Interviewer: An arginine juts from a helix of bacterial dihydrofolate reductase, right beside a phenylalanine. That enzyme is our target, and the binder is a nanobody.

The target sequence is: MNITLIAAASENSVIGRKGAIPWKLPEDFRHFHVVTTGKPIIMGRKTHESIGRVLPGRRNIVVTRQDMEIDGCEVVHSIEEAIALLERDGVEEACVIGGGEIYAQALPFATHIDLTRVHMDVPNGDAFFPAFSGTEWREVSRQRHEADEEHAVPFTFLLYEKK

The starting nanobody is: QWQLVESGGGLVQAGGSLRLSCTASGFSSRIYLMGWYRQTAGNEREWVAFIFSDGEANYADSVKGRFTISRDNAKNTVYLQMNSLKPEDTAVYYCAATDEEGLYTEHWGQGTPVTVSS

A model of the two together, with the target as the first chain:
């Protein structure tokens, strides 16, 4: 099963948050929407709460240690449980959409990292994308976008594949 | 207050065509993404097609080649041309829109029913 971590992170690795980050990048939203639509998505409880709804057209899998039910979502207690559930169902591709703790827990199982590097520093971040090694990960695609009338800062789409 | 108003649903025979439309109004910023979802009885909503403000369109595999999404940015209106309709296309069709101020927040219409009879 292919497992992609998809994220937007600043130069200092602060990950994107709904309404909390001083960037607005319509092209990053387009990228996220294109990549994730039609695939299962795996997220932490806080990320689900931040989104505020079930994302339609895809399985929403929420990882939490709490015993709870979330209407419209499949609740599991670990990344390993999410993977086992999806493999049992014959799923070929899944996306991990955050947050920082969930990215870190999923990284050992990931096959791809789809990272938007936002070329600014964000002070006082509270969630971060985990460090990952160039000895374990190969950059296979890079597309830089300059700032323009709709994008106040430049950013780069980076795709990594597990070696 | 924002609104999404769908029209064009109805009853059609298998192999027939329908054209759905949806007009957005009252949004605080430019509409970036518009699209269509559908829901059959007893199932979750599934995506059908979406289109960005520059005209880039994406389709679910189940409708590719039969449905065409388009938009008129001056009217904030999205269209879904549905050709070669099958009974499996019977559903309530929902318009969705995201404006530039609320990226990652989808707004939904009330739905328009489509029935495809055999």
């Amino acid at each position: 099963m292919n497992i992609t971590l998809i994220a937007a992170a600043s130069e200092n690795s602060v990950i994107g948050r709904k309404g909390a980050i001083p960037w607005k990048l319509p092209e990053d939203f387009r990228h996220f929407h294109v990549v994730t639509t039609g695939k299962p998505i795996i997220m932490g409880r806080k990320t689900h709460e931040s989104i505020g709804r079930v994302l339609p057209g895809r399985r929403n899998i929420v990882v939490t240690r709490q015993d709870m039910e979330i209407d419209g979502c499949e609740v599991v207690h670990s990344i390993e449980e999410a993977i086992a559930l999806l493999e049992r169902d014959g799923v070929e591709e899944a996306c991990v959409i955050g947050g920082g703790e969930i990215y870190a827990q999923a990284l050992p199982f990931a096959t791809h990292i789809d990272l938007t590097r936002v070329h600014m520093d964000v002070p006082n971040g509270d969630a971060f994308f985990p460090a990952f090694s160039g000895t374990e990960w190969r950059e296979v695609s890079r597309q830089r976008h300059e700032a323009d009338e709709e994008h106040a800062v430049p950013f780069t789409f980076l795709l990594y594949e597990k070696k | 207050q924002w609104q999404l108003v769908e029209s064009g649903g109805g009853l059609v025979q298998a192999g027939g065509s329908l054209r759905l439309s949806c007009t957005a109004s009252g949004f605080s910023s430019r509409i970036y993404l518009m699209g269509w979802y559908r829901q059959t009885a007893g199932n979750e909503r599934e995506w059908v097609a979406f289109i960005f403000s520059d005209g880039e369109a994406n389709y679910a595999d189940s409708v590719k080649g039969r449905f065409t999404i388009s938009r008129d940015n001056a009217k904030n209106t999205v269209y879904l041309q549905m050709n070669s309709l099958k009974p499996e296309d019977t559903a309530v069709y929902y318009c969705a829109a995201t404006d530039e101020e609320g990226l990652y927040t989808e707004h939904w219409g009330q739905g328009t029913p489509v029935t495809v009879s055999s």

Numbering is sequential along each chain and follows no antibody scheme. What kind of evidence do we have?

Designer: Every structure here, like every gain, loss or lack of change, is a computed estimate rather than a measurement. Each design is compared with the template, meaning the best design so far.

Interviewer: Take L33T, in the binder's CDR1. What does the leucine touch, and how does the edit fare?

Designer: The starting nanobody cannot be placed reliably on the target, so Leu33 has no contacts to describe. The design comes out behind in the prediction. Its placement is uncertain too, which leaves the loss unexplained.

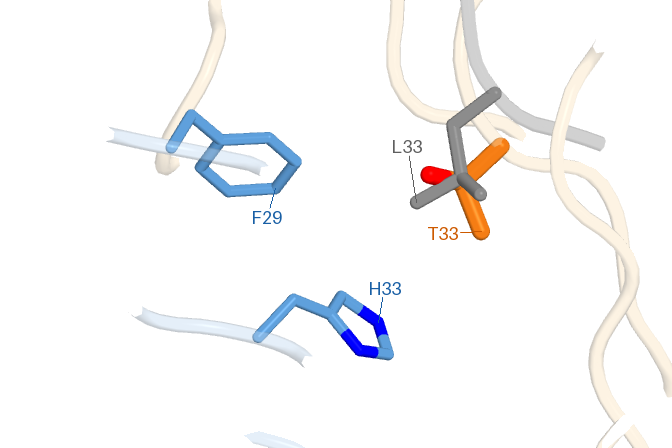
L33T beside target Phe29 and His33, with the old side chain gray, the new one orange and target residues blue. Only one of the repeated predictions is pictured each time, with dashes for its possible hydrogen bonds; some don't hold up in repeat predictions, and the text doesn't count them.

Interviewer: What about E101S, in CDR3?

Designer: Glu101 likewise has no dependable contacts. Predicted affinity rises, and this design becomes the template. The nanobody now has a defined position, though Ser101 only grazes target Lys24, too little to explain the gain.

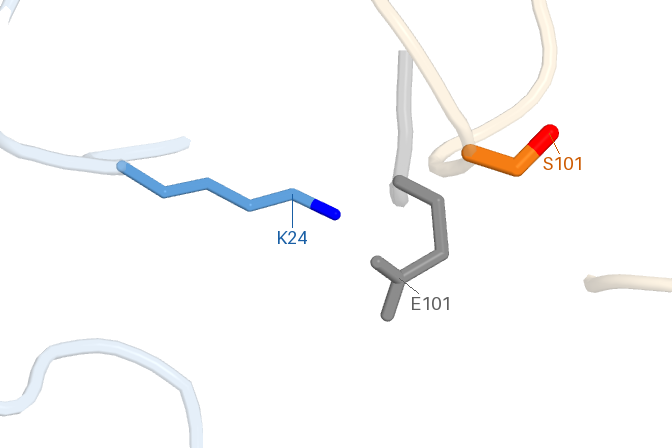
E101S, shown with target Lys24.

Interviewer: On that template, what does Y32L do?

Designer: Binder Tyr32, in CDR1, rests against target Pro26, Phe29 and Arg30, and hydrogen-bonds to Arg30 and the Pro26 backbone. The leucine design is far inferior by the score. It has no reliable placement, probably because leucine supplies neither a broad ring nor a hydroxyl.

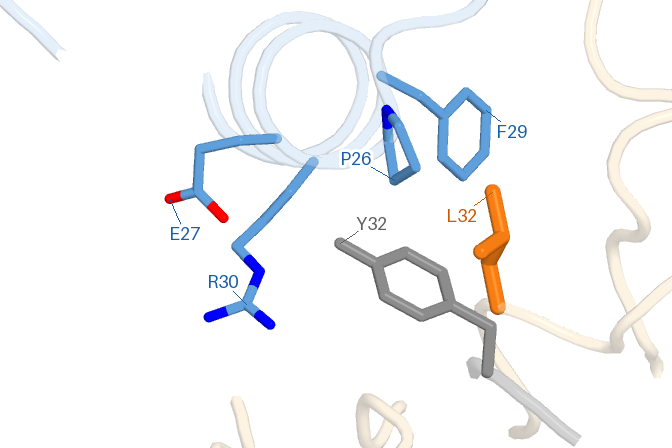
Y32L, with target Pro26, Glu27, Phe29 and Arg30.

Interviewer: And the combination Y32W/E56Q/T105Q?

Designer: Tyr32 has the contacts just described, Glu56 in CDR2 forms a salt bridge with target Arg30, and Thr105 in CDR3 brushes target Arg53. The predicted effect is strongly negative, and the complex loses its defined arrangement. Tryptophan may be too bulky, and glutamine lacks the charge for a salt bridge, but no single edit can be blamed.

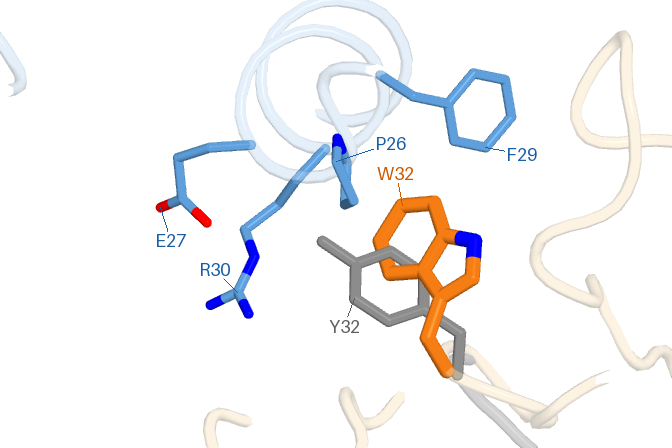
Y32W, with target Pro26, Glu27, Phe29 and Arg30.

Interviewer: How does L33G fare?

Designer: In this template, binder Leu33 lies against target Phe29 and His33. The glycine design is expected to be a much weaker binder. No trustworthy placement emerges, plausibly because glycine removes the hydrophobic packing and loosens the loop. Threonine's earlier loss would also fit a need for a larger nonpolar side chain.

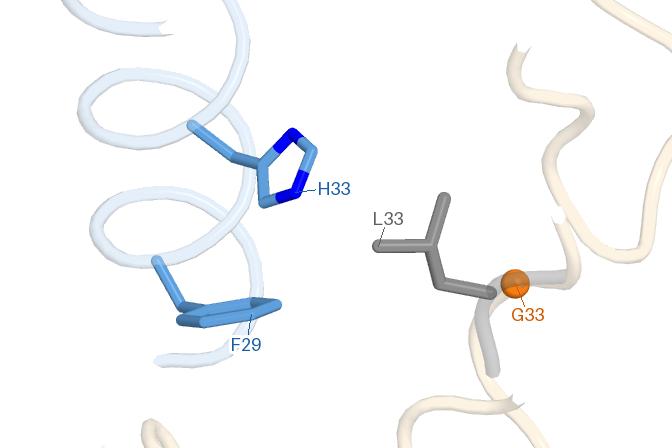
L33G laid onto the template's pose, with target Phe29 and His33.

Interviewer: What happens with E56D?

Designer: Binder Glu56 pairs with target Arg30. Predicted affinity falls sharply, and the nanobody's position becomes uncertain. Aspartate keeps the charge but is one carbon shorter, which suggests that the acid needs a particular reach to meet the arginine.

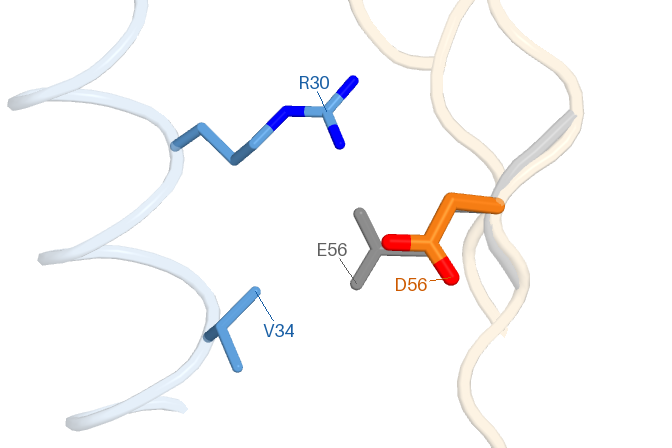
E56D laid onto the template's pose, with target Arg30 and Val34.

Interviewer: Also in CDR2, what about N58H?

Designer: Binder Asn58 makes only glancing contact with target Val34. The design comes out ahead in the prediction, so the template now carries N58H/E101S. His58 sits against Val34, and its flat ring probably covers that nonpolar side chain better than the small amide does. The gain comes even though binder Leu33 loses its packing with target Phe29.

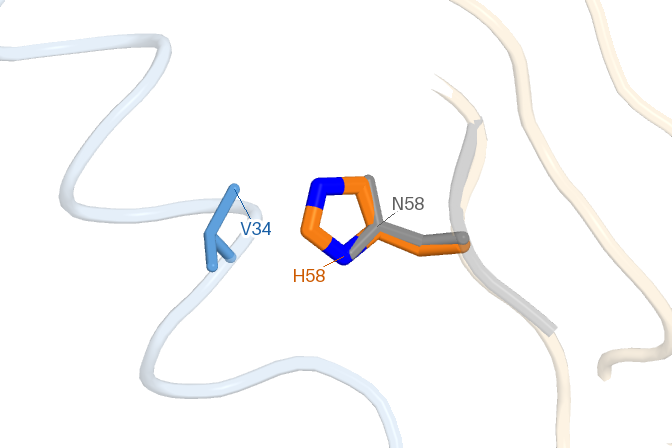
N58H, shown with target Val34.

Interviewer: What does T105Y do?

Designer: Binder Thr105 only skims target Arg53. By the score, the tyrosine design is far inferior, and the template stands. Tyr105 makes a backbone hydrogen bond to Arg53, and binder Leu103 gains one to target His33. Those contacts don't explain the loss, but they show that added hydrogen bonds need not mean a better design.

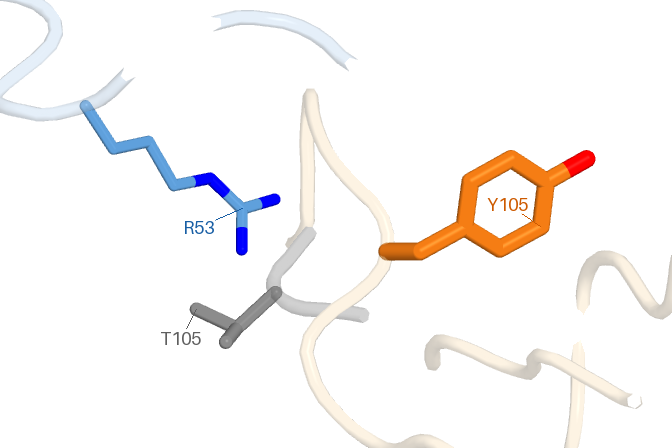
T105Y with target Arg53, the old binder laid onto the new pose.

Interviewer: And F52E?

Designer: Binder Phe52, in CDR2, leans on target Arg30 and Val34. This design comes out far behind in the prediction, with no dependable placement. An acid might seem a natural partner for arginine, but this position probably needs to cover nonpolar surface, namely the valine and the arginine's hydrocarbon stem.

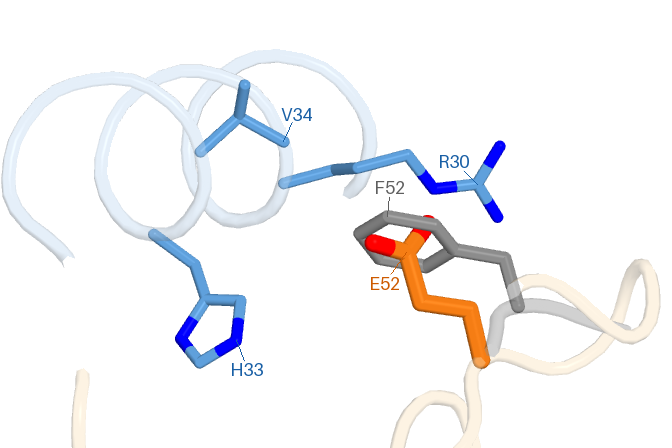
F52E, with target Arg30, His33 and Val34.

Interviewer: S101E puts the starting residue back. How does that compare?

Designer: In this template, Ser101 has no consistent contact with the target. The predicted effect is positive, and the new template differs from the start only by N58H. Glu101 just reaches target Lys24. Elsewhere, binder Tyr32 hydrogen-bonds to target Arg30, Leu33 regains target Phe29, and Leu103 settles against target Pro26.

Attraction to the lysine may help, but serine is favored when the binder has Asn58. The preference at position 101 therefore seems to depend on the rest of the interface.

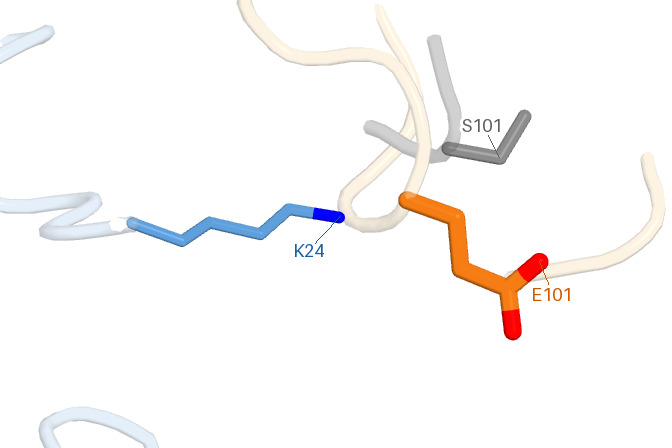
S101E, shown with target Lys24.

Interviewer: With His58 and Glu101 in place, what does Y32L do?

Designer: Binder Tyr32 still lies across target Pro26, Phe29 and Arg30, with its hydrogen bonds to Arg30 and the Pro26 backbone. Predicted affinity falls steeply, and the placement is again unreliable. The same result on two templates suggests that hydrophobic character alone is not enough here.

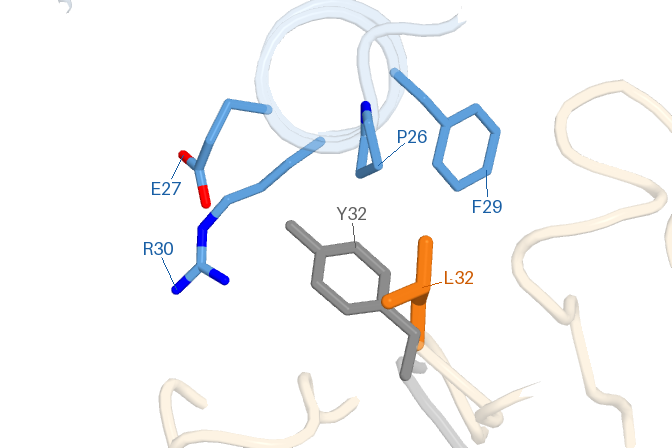
Y32L, with target Pro26, Glu27, Phe29 and Arg30.

Interviewer: What about Y32K?

Designer: It replaces the same tyrosine, with the same packing and hydrogen bonds. The lysine design is expected to be a far weaker binder, and it finds no settled position. Like leucine, lysine lacks the ring and hydroxyl, and it may also be repelled by target Arg30.

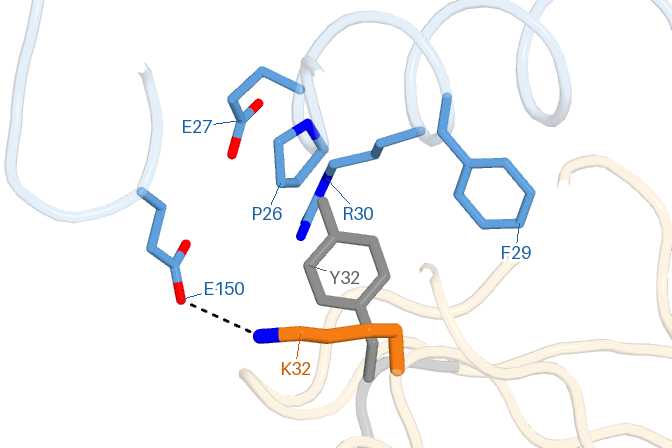
Y32K, with target Pro26, Glu27, Phe29, Arg30 and Glu150.

Interviewer: How does F52M fare?

Designer: The ring of binder Phe52 covers target Arg30 and Val34. The predicted effect is large and negative, leaving no clear arrangement of the complex. Methionine is nonpolar, so together with F52E this suggests that the ring's flat, rigid shape matters as well as its hydrophobicity.

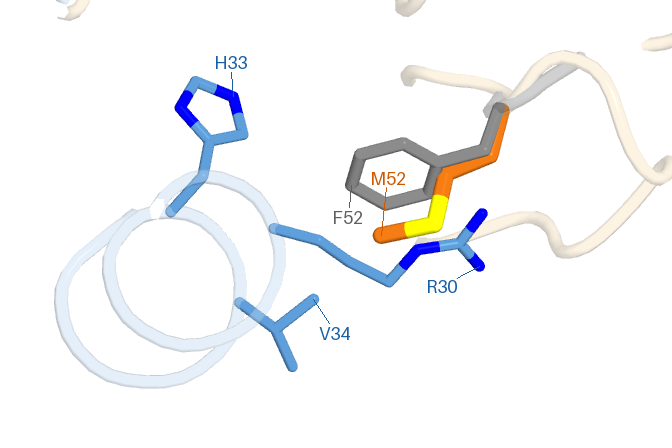
F52M laid onto the template's pose, with target Arg30, His33 and Val34.

Interviewer: And the combination S53D/E100Y/Y104F?

Designer: Binder Ser53, in CDR2, has no lasting target contact. In CDR3, Glu100 makes a backbone hydrogen bond to target Lys24 and sits near the like charge of target Glu150. Tyr104 rests on target Ile21 and Phe29, with a backbone hydrogen bond to target Arg53. The design is far superior by the score and becomes the template.

Asp53 grazes target Arg30. Tyr100 keeps the backbone bond and lies against target Pro26 and Glu150, plausibly trading repulsion for packing. Phe104 also keeps its backbone bond and now meets target Phe29 and Phe32, an aromatic patch that may suit a ring without a hydroxyl. Because the edits arrive together, none can be given the credit alone.

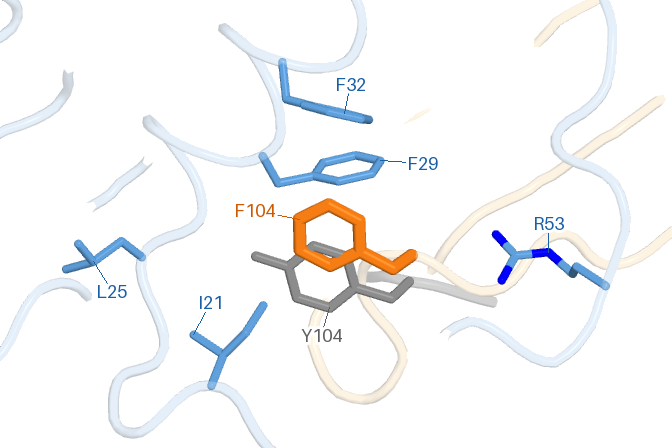
Y104F, with target Ile21, Leu25, Phe29, Phe32 and Arg53.

Interviewer: What does F52Y do on that template?

Designer: Binder Phe52 is still seated on target Arg30 and Val34. The tyrosine design comes out far behind in the prediction, so phenylalanine stays. Tyr52 keeps that packing and adds a hydrogen bond to target His33. However, binder Phe50 loses its packing with target Val34, Leu103 loses its packing with target Lys24, and Glu106 loses its salt bridge to target Arg53. Making room for the hydroxyl may shift the nanobody at a cost across the interface.

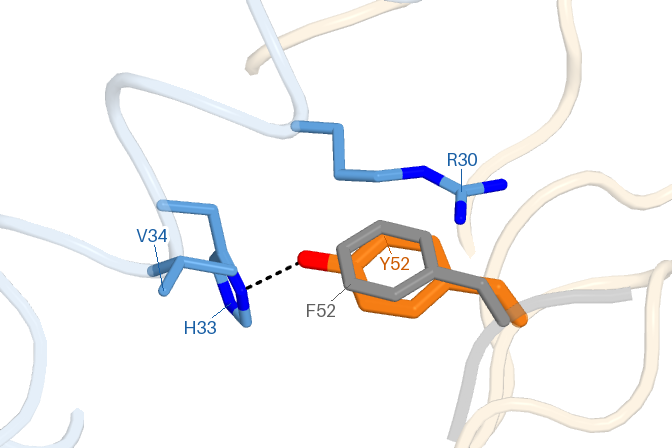
F52Y, with target Arg30, His33 and Val34.

Interviewer: Which design is best overall?

Designer: The one carrying S53D/N58H/E100Y/Y104F. It comes out far ahead of the start in the prediction, and its interface is modelled with confidence.

Its sequence is: QWQLVESGGGLVQAGGSLRLSCTASGFSSRIYLMGWYRQTAGNEREWVAFIFDDGEAHYADSVKGRFTISRDNAKNTVYLQMNSLKPEDTAVYYCAATDYEGLFTEHWGQGTPVTVSS

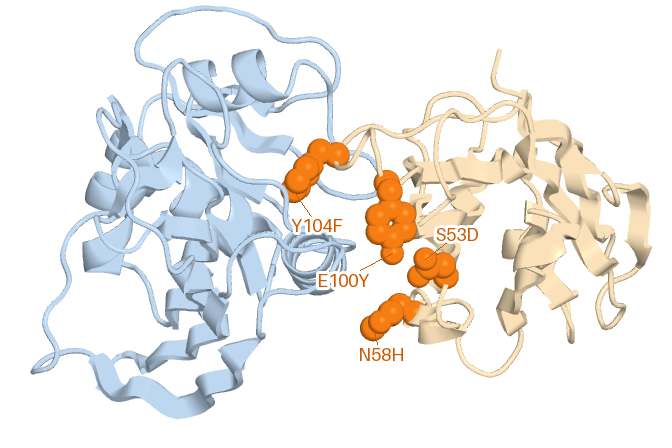
The whole final complex, with the target pale blue, the binder pale orange and the side chains that differ from the start as orange spheres.

Interviewer: So what does this target want from a binder?

Designer: The predictions favor rings along the target helix from Pro26 to Val34. That means tyrosine at binder position 32 for packing and hydrogen bonds, phenylalanine at 52 over target Arg30 and Val34, and histidine at 58 against that same valine. Target Phe29 is surrounded by binder Tyr32, Leu33, Thr98, Leu103 and Phe104. Binder Tyr100 and Phe104 are favored as a set with Asp53.

Around that core, the modelled charges are complementary. Binder Asp54 and Glu56 pair with target Arg30, Glu101 with target Lys24, and Glu106 with target Arg53, while the binder's own Arg30 pairs with target Glu150. Other aromatics widen the contact, although no edit tests them: binder Phe50 covers target His33, Val34 and Thr37, framework Trp47 meets target Thr37 and Gly38, and framework Tyr37 and Trp108 rest on target Pro56.

On the binder, the predictions disfavor giving up the ring at 32 or 52, adding a hydroxyl at 52, shrinking Leu33, shortening Glu56 and putting tyrosine at 105. They favor a close fit of shape and reach over an extra hydrogen bond that comes at the expense of contacts elsewhere.